# Mutations in a minibinder against a Cro/CI family regulator

The target is a Cro/CI family transcriptional regulator from the Pseudomonas syringae group.

Target sequence: MQNFGERLIEERRKSALSQSEFAAMGGVRANAQANYEMGKRKPKLDYLAAIAKGGVDVLYVVTGQHVPVSSTGLNVREVEVIQDFRKLNDGDQRAVERISSSLPKHGPVPTRPALSNHVSENSSLI

Starting binder sequence: MSEERKEELRRIVREKLREFAERSDFFDSRREAERFPATMYQAALILIDAGNEEKLFALFDDDD

Structure prediction before any mutation:
Amino acid sequence: MQNFGERLIEERRKSALSQSEFAAMGGVRANAQANYEMGKRKPKLDYLAAIAKGGVDVLYVVTGQHVPVSSTGLNVREVEVIQDFRKLNDGDQRAVERISSSLPKHGPVPTRPALSNHVSENSSLI
Amino acid sequence: MSEERKEELRRIVREKLREFAERSDFFDSRREAERFPATMYQAALILIDAGNEEKLFALFDDDD
């Protein structure tokens, strides 16, 4: 059974960073990083966000599962929509698909014209 | 774990991730600000579907 500390070590080796360098990427001191890797402390969301910014697969660290890149390109709202869709029965899924595919492209949508006119009088200064 | 409990946990996690994203000046771009919460939500959904409440709360409850 592989734990998050072992998966964290795997991700560090992929990064080719030392333990202290990886800790700095995560915004923590080397002793905190060592404790995470030993499984003595759980990492917090701030740490996970920092290493994810550095390219670490935090989904893998947390869950032990990799997801295809196409799946990881979704935002929270999109993930939720997909999960809700998967719970629908077949008939309701078909209904949602018909709605989604039939949403019309309306004629030219009036962009926010004169409301943003305050923008046009200013933008020429640069 | 019941479907009602799973839905409650999804709601809790969404709120915690929204709060995290709002308080954090960590993200340098809108793409990063969207990607990390979505990644953690996917992780939470996996844990919820597996019935692993203990690991879920370890991620999203700060032990002050």

All structures here are computed, so every effect on binding is a prediction and not a measurement.

## Step 1: Phe26Trp and Phe36Val

If Phe26Trp and Phe36Val are made, binding is likely to be far poorer. In the starting design, the incumbent, loop residue Phe26 rests on target Ala49 and Ala50, while Phe36 in helix 2 covers target Leu45, Leu48, Ala49 and Ala52. The variant cannot be placed reliably and is discarded. Valine may underfill this hydrophobic patch, or tryptophan may crowd it.

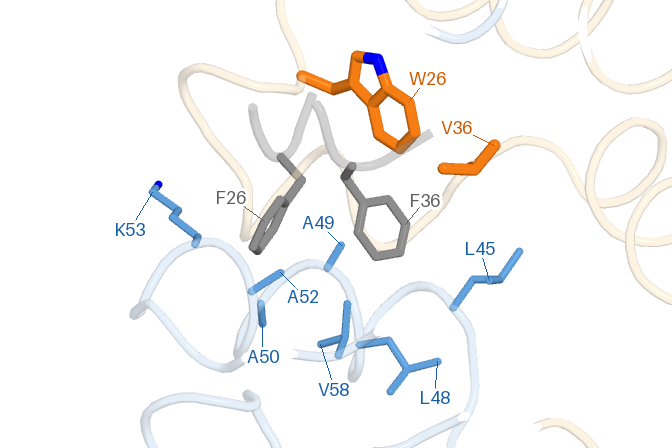
Phe26Trp and Phe36Val overlaid on the incumbent near target Leu45, Leu48, Ala49 and Ala50, with old side chains gray, new ones orange and target residues blue. In every panel, a dashed line is a polar contact in that particular model; the text goes by what most predictions agree on, which may be fewer bonds.

## Step 2: Gln42Leu

Applied to the incumbent, Gln42Leu is predicted to disfavor binding strongly and is rejected. Gln42, in helix 2, only grazes target Leu59, Val67, Ser71 and Val79. Leucine might seem suited to these mostly nonpolar neighbors, yet no dependable complex emerges. The contacts do not explain why.

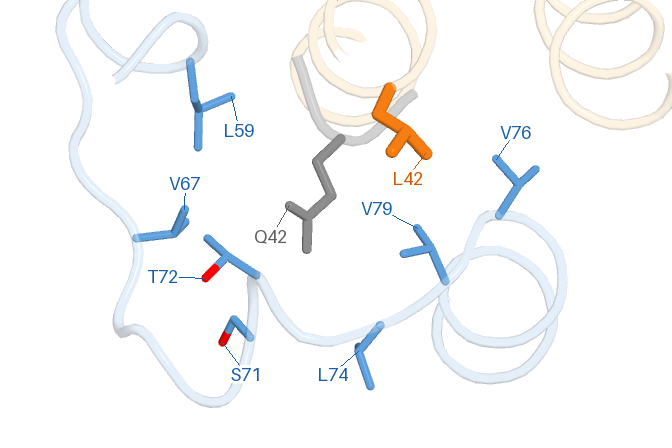
Gln42Leu overlaid on the incumbent near target Leu59, Val67, Ser71 and Val79.

## Step 3: Phe27Gln

With Phe27Gln, predicted binding weakens sharply, and phenylalanine stays. This loop residue merely brushes target Ala49, but the variant's placement becomes uncertain. The ring may help shape the loop in a way that a polar side chain cannot.

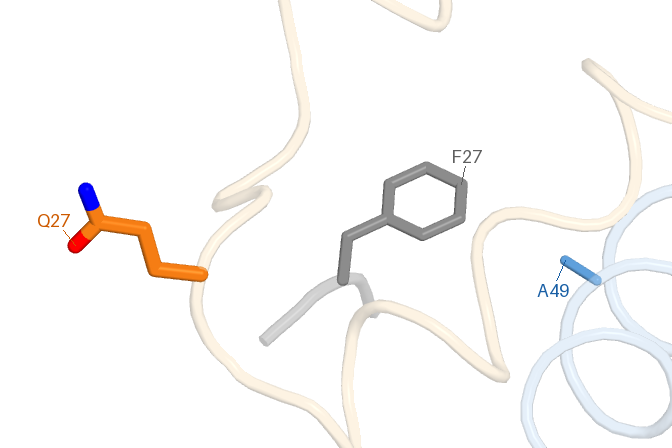
Phe27Gln overlaid on the incumbent beside target Ala49.

## Step 4: Phe20Leu and Phe36Tyr

Modeling Phe20Leu with Phe36Tyr gives severely impaired binding, so neither is kept. Phe20, in helix 1, lies against target Leu45, Asp46 and Ala49, adjoining the patch under Phe36. No credible arrangement remains. Leucine offers less surface and tyrosine brings a hydroxyl to a nonpolar site, and either could be responsible.

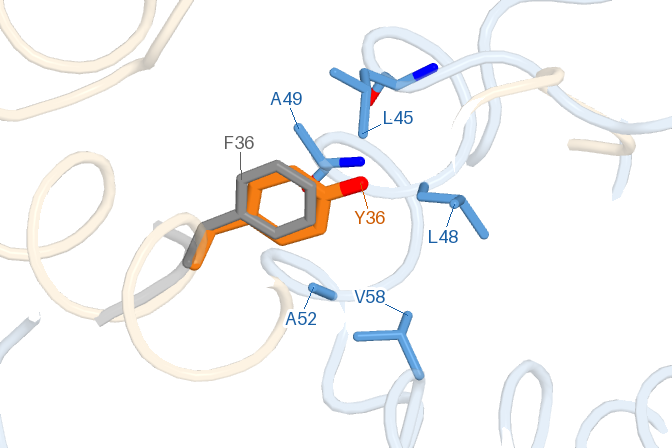
Phe36Tyr overlaid on the incumbent near target Leu45, Leu48, Ala49 and Ala52.

## Step 5: Glu32Ala and Ile46Thr

Should Glu32Ala and Ile46Thr be adopted, the target is expected to be held far more weakly. Both sit in helix 2, where Glu32 skims target Lys53 and Ile46 meets target Thr63 and Gln65. The pair removes a charge and some nonpolar bulk, leaves no trustworthy complex and is dropped.

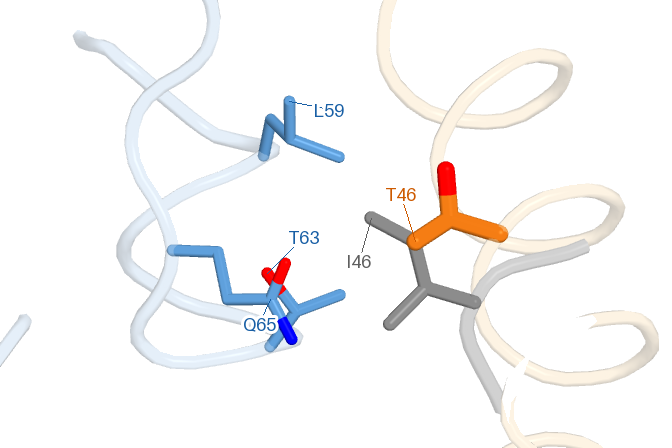
Ile46Thr overlaid on the incumbent near target Leu59, Thr63 and Gln65.

## Step 6: Glu7Tyr and Arg14Ser

If Glu7Tyr and Arg14Ser are made, binding is likely to be much poorer. In helix 1, Glu7 forms a salt bridge with target Lys87, and Arg14 both leans on and pairs with target Glu80. Losing both charges plausibly explains why the variant finds no convincing position. The incumbent stands.

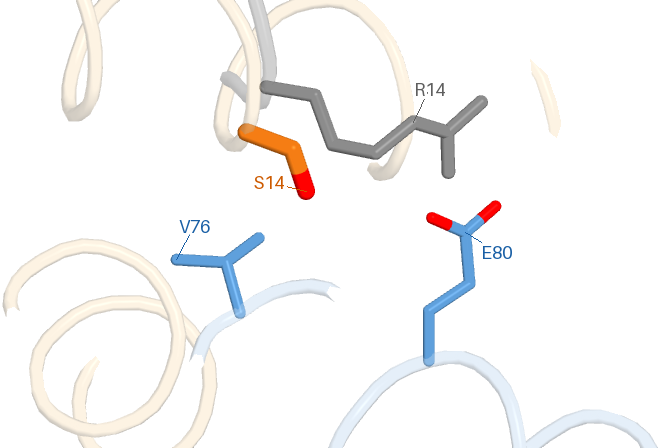
Arg14Ser overlaid on the incumbent near target Val76 and Glu80.

## Step 7: Asp49Tyr

Applied to the incumbent, Asp49Tyr heavily disfavors modeled binding and is set aside. Asp49, in helix 2, has only marginal contact with target Gln83, and the tyrosine variant docks uncertainly. The ring may not fit, but so faint a contact offers little explanation.

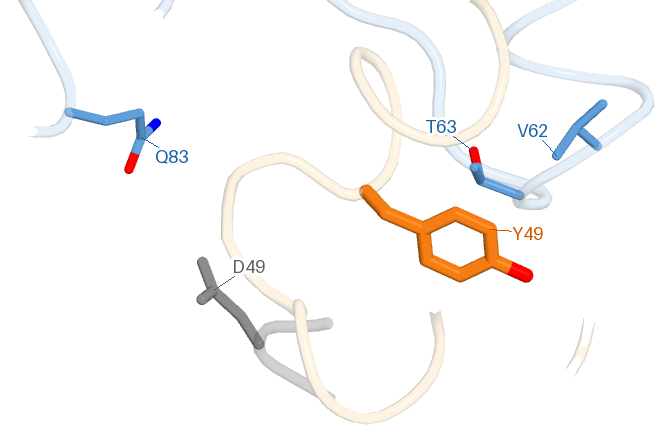
Asp49Tyr overlaid on the incumbent near target Val62, Thr63 and Gln83.

## Step 8: Phe27Met and Glu32Pro

With Phe27Met and Glu32Pro, computed binding weakens greatly, and both are rejected. The original residues lightly touch target Ala49 and Lys53, respectively, and the new complex is unresolved. Methionine lacks the rigid ring, while proline removes a charge and may distort helix 2.

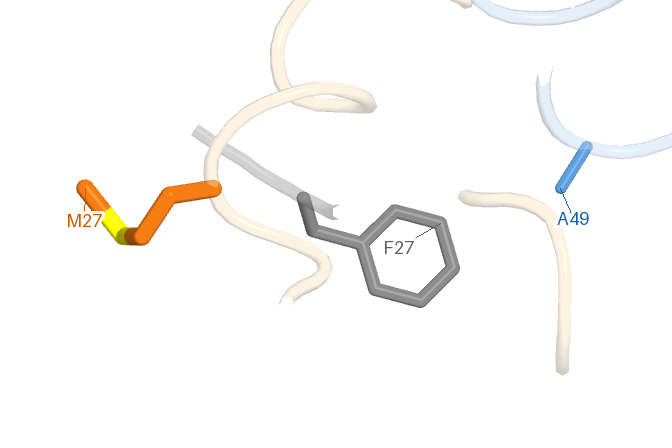
Phe27Met overlaid on the incumbent beside target Ala49.

## Step 9: Glu32Gln

The prediction for Glu32Gln is greatly impaired binding, so glutamate stays. Glutamine is similar in size but neutral, and it too yields no reliable complex. All three variants replacing Glu32 lose its negative charge, which suggests that attraction to target Lys53 matters despite the scant contact.

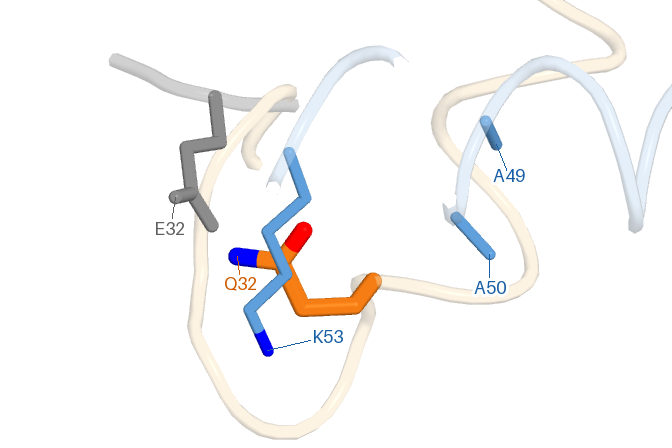
Glu32Gln overlaid on the incumbent near target Ala49, Ala50 and Lys53.

## Step 10: Leu59Ile and Phe60Leu

Should Leu59Ile and Phe60Leu be adopted, the modeled hold on the target becomes far weaker. In helix 3, binder Leu59 contacts target Val62, and Phe60 contacts target Leu45. Both replacements remain hydrophobic, yet the variant cannot be positioned with confidence, hinting that shape matters here. The pair is discarded.

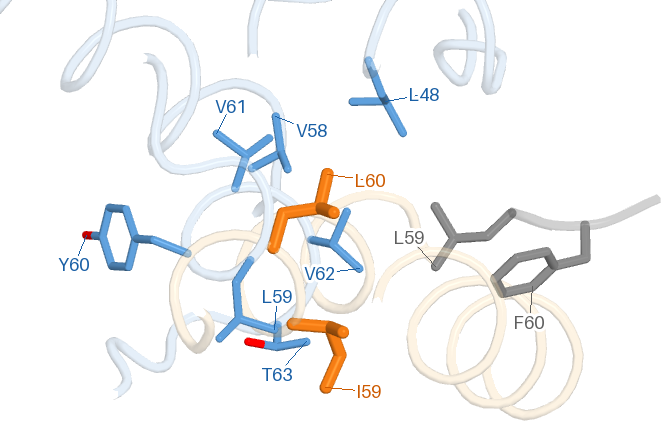
Leu59Ile and Phe60Leu overlaid on the incumbent near target Leu48, Val58 and Val62.

## Step 11: Glu7Gln and Phe26Asp

If Glu7Gln and Phe26Asp are made, binding is likely to be far poorer. Glutamine cannot keep the salt bridge to target Lys87, and aspartate brings a charge to the methyl groups of target Ala49 and Ala50. Either could account for the lack of a credible complex, and neither is retained.

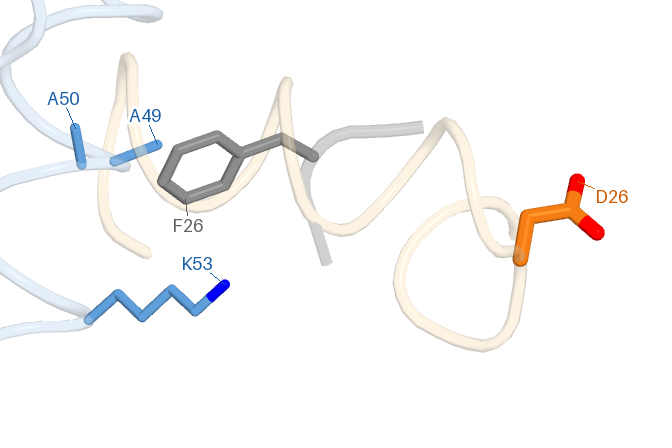
Phe26Asp overlaid on the incumbent near target Ala49, Ala50 and Lys53.

## Step 12: Phe36Val and Tyr41Phe

Applied to the incumbent, Phe36Val with Tyr41Phe strongly disfavors predicted binding and is dropped. Tyr41, in helix 2, lies across target Val76, Val79 and Glu80, and here loses its hydroxyl. Placement is again uncertain. Every variant replacing Phe36 fares badly, which suggests that its patch prefers phenylalanine, though each carries a second mutation.

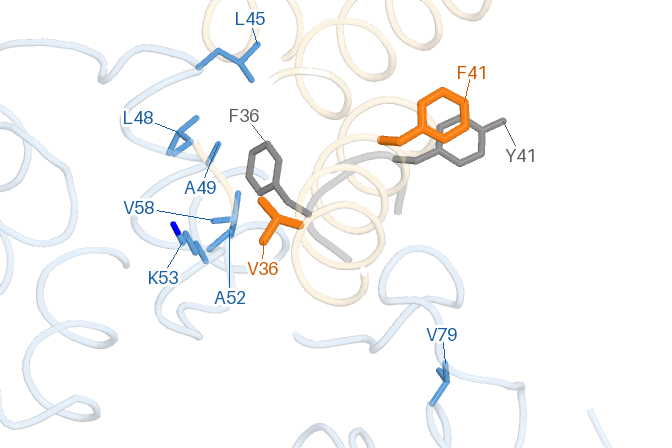
Phe36Val and Tyr41Phe with target Leu45, Leu48, Ala49, Ala52 and Val79.

## Step 13: Ala38Glu

With Ala38Glu, predicted binding weakens, and alanine stays. Ala38, in helix 2, nestles against target Asn75 and Val76, whereas glutamate makes no lasting contact. Binder Asp63 gains a salt bridge to target Lys44, and binder Arg10 leaves the like-charged target Lys87, but Arg14 loses its packing and salt bridge with target Glu80. The long, charged side chain probably shifts the binder.

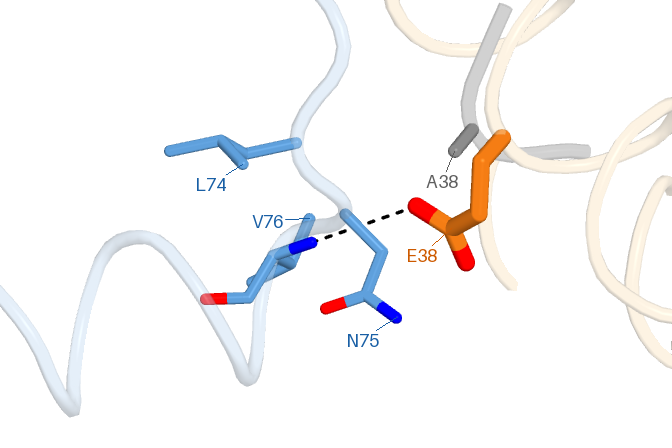
Ala38Glu with target Leu74, Asn75 and Val76.

## Step 14: Arg14Lys and Ala43Asp

Modeling Arg14Lys with Ala43Asp gives severely impaired binding, and the starting design remains the incumbent. Lysine preserves the charge that pairs with target Glu80, though with shorter reach. Aspartate puts a charge where Ala43, in helix 2, meets target Val62. Burying that charge is a plausible, unproven reason why no dependable complex forms.

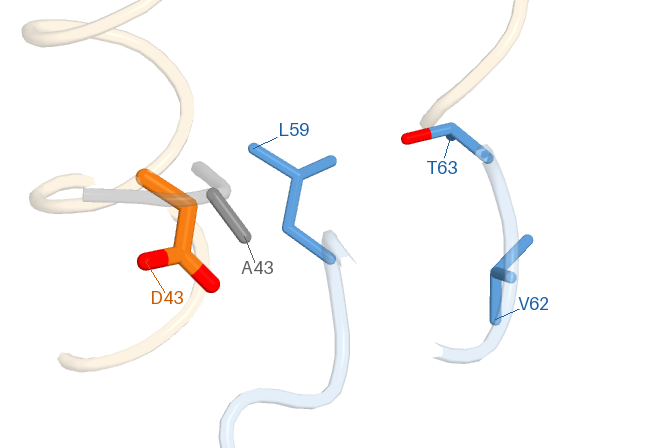
Ala43Asp with target Leu59, Val62 and Thr63.

## Step 15: Thr39Ile and Lys55Ala

Should Thr39Ile and Lys55Ala be adopted, the target is expected to be held more tightly, and this variant becomes the incumbent. In helix 2, isoleucine keeps threonine's contact with target Leu59 while offering a wholly nonpolar surface. In helix 3, Lys55 sits near target Arg7, whereas alanine makes no persistent contact. Better packing, reduced repulsion or both may contribute.

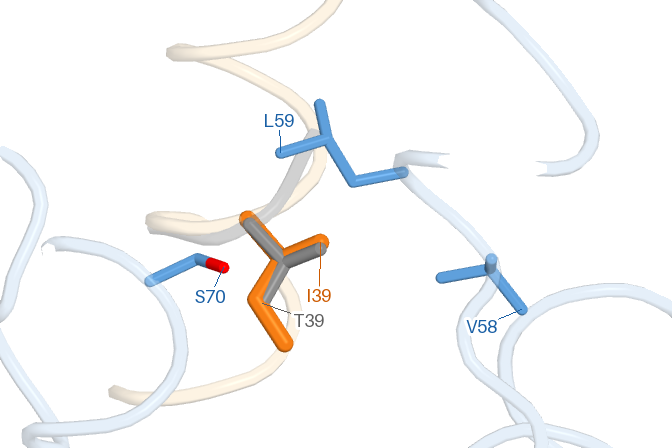
Thr39Ile with target Val58, Leu59 and Ser70.

## Step 16: Arg10Leu and Phe26Ile

If Arg10Leu and Phe26Ile are made, binding is likely to be better, and both are carried forward. Arg10, in helix 1, places a positive charge near target Lys87, while leucine stays clear of the target. Phe26 now lies on target Asp46 and Ala49, whereas Ile26 covers Ala49 and Ala50 and makes a backbone hydrogen bond to target Lys53.

Binder Phe27 also settles onto target Ala49, and binder Ile46 onto target Leu59. Relieved repulsion and a better seated loop are both plausible causes and cannot be separated.

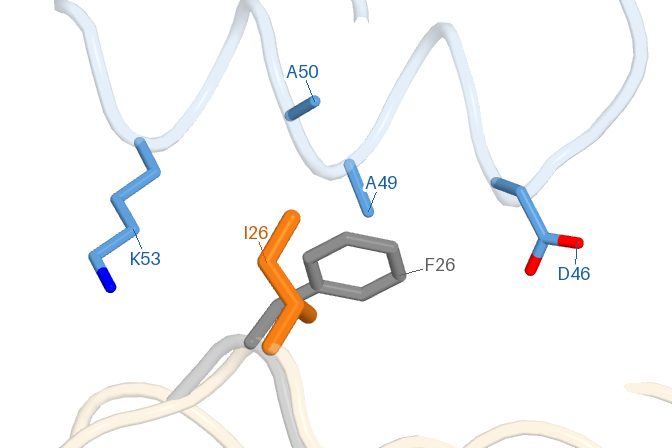
Phe26Ile with target Asp46, Ala49, Ala50 and Lys53.

## Step 17: Arg35Glu

Applied to the incumbent, Arg35Glu is predicted to be roughly binding-neutral and is not kept. Arg35, in helix 2, grazes target Thr72 and Leu74. Glutamate grazes these and Gly73, while binder Arg14 loses a contact with target Val76. These uncharged neighbors seem indifferent to the charge reversal.

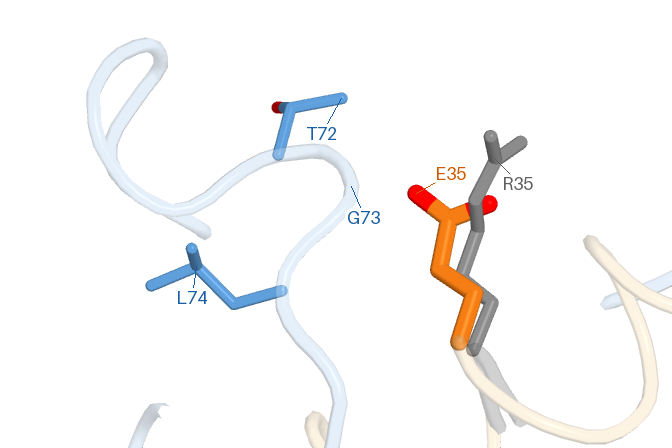
Arg35Glu with target Thr72, Gly73 and Leu74.

## Step 18: Leu59Ile

With Leu59Ile, predicted binding improves, and the mutation is retained. Binder Leu59 contacts target Val62, while isoleucine reaches target Leu45 as well. Binder Leu17, Phe27 and Leu47 gain contacts with target Leu45, Lys53 and Val62, respectively, although binder Arg14 leaves target Val76 and binder Ile46 leaves target Leu59.

The different branching apparently fits this hydrophobic surface better. That casts suspicion on Phe60Leu in step 10, although the incumbent has changed since then.

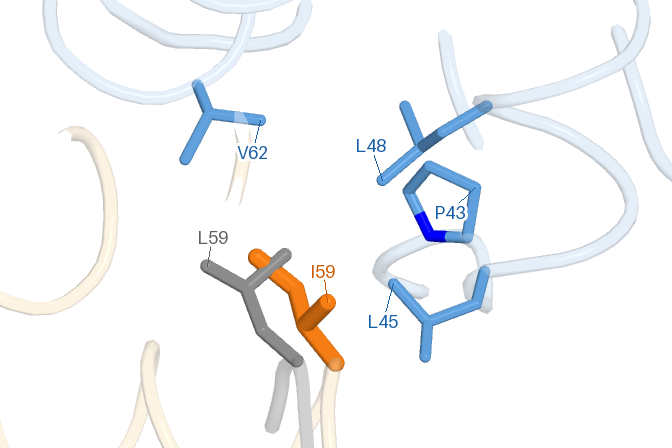
Leu59Ile with target Pro43, Leu45, Leu48 and Val62.

## The final design

The best design carries Arg10Leu, Phe26Ile, Thr39Ile, Lys55Ala and Leu59Ile. It is predicted to bind far better than the starting design, with a confidently modeled interface.

Final binder sequence: MSEERKEELLRIVREKLREFAERSDIFDSRREAERFPAIMYQAALILIDAGNEEALFAIFDDDD

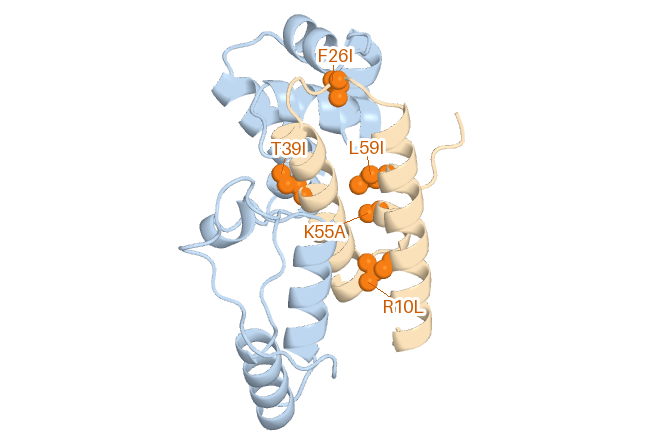
The final complex, with the target pale blue, the binder pale orange and side chains that differ from the start as orange spheres.

## What the target wants from a binder

The predictions favor hydrophobic coverage of target Leu45, Leu48, Ala49 and Ala52, supplied by binder Leu17, Phe20, Ile26, Phe27, Phe36, Met40, Ile59 and Phe60. Binder Ile39, Leu47 and Ile59 extend this coverage to target Leu59 and Val62, while Ala38 and Tyr41 meet target Val76. Binder positions 26, 39 and 59 suit isoleucine, though only 59 is tested alone, and position 38 appears to need a small side chain.

Around this core, the models favor complementary charges: binder Arg14 with target Glu80, binder Arg23 with target Asp46, and binder Asp28 and Glu32 near target Lys53. They suggest avoiding positive charges near target Arg7 and Lys87, acidic residues at binder positions 26, 38 and 43, and smaller replacements for the phenylalanines at 20, 36 and 60, although most of this evidence comes from paired mutations. Light contact does not make a position free to change, since single mutations at binder Phe27, Glu32, Gln42 and Asp49 each sharply weaken predicted binding.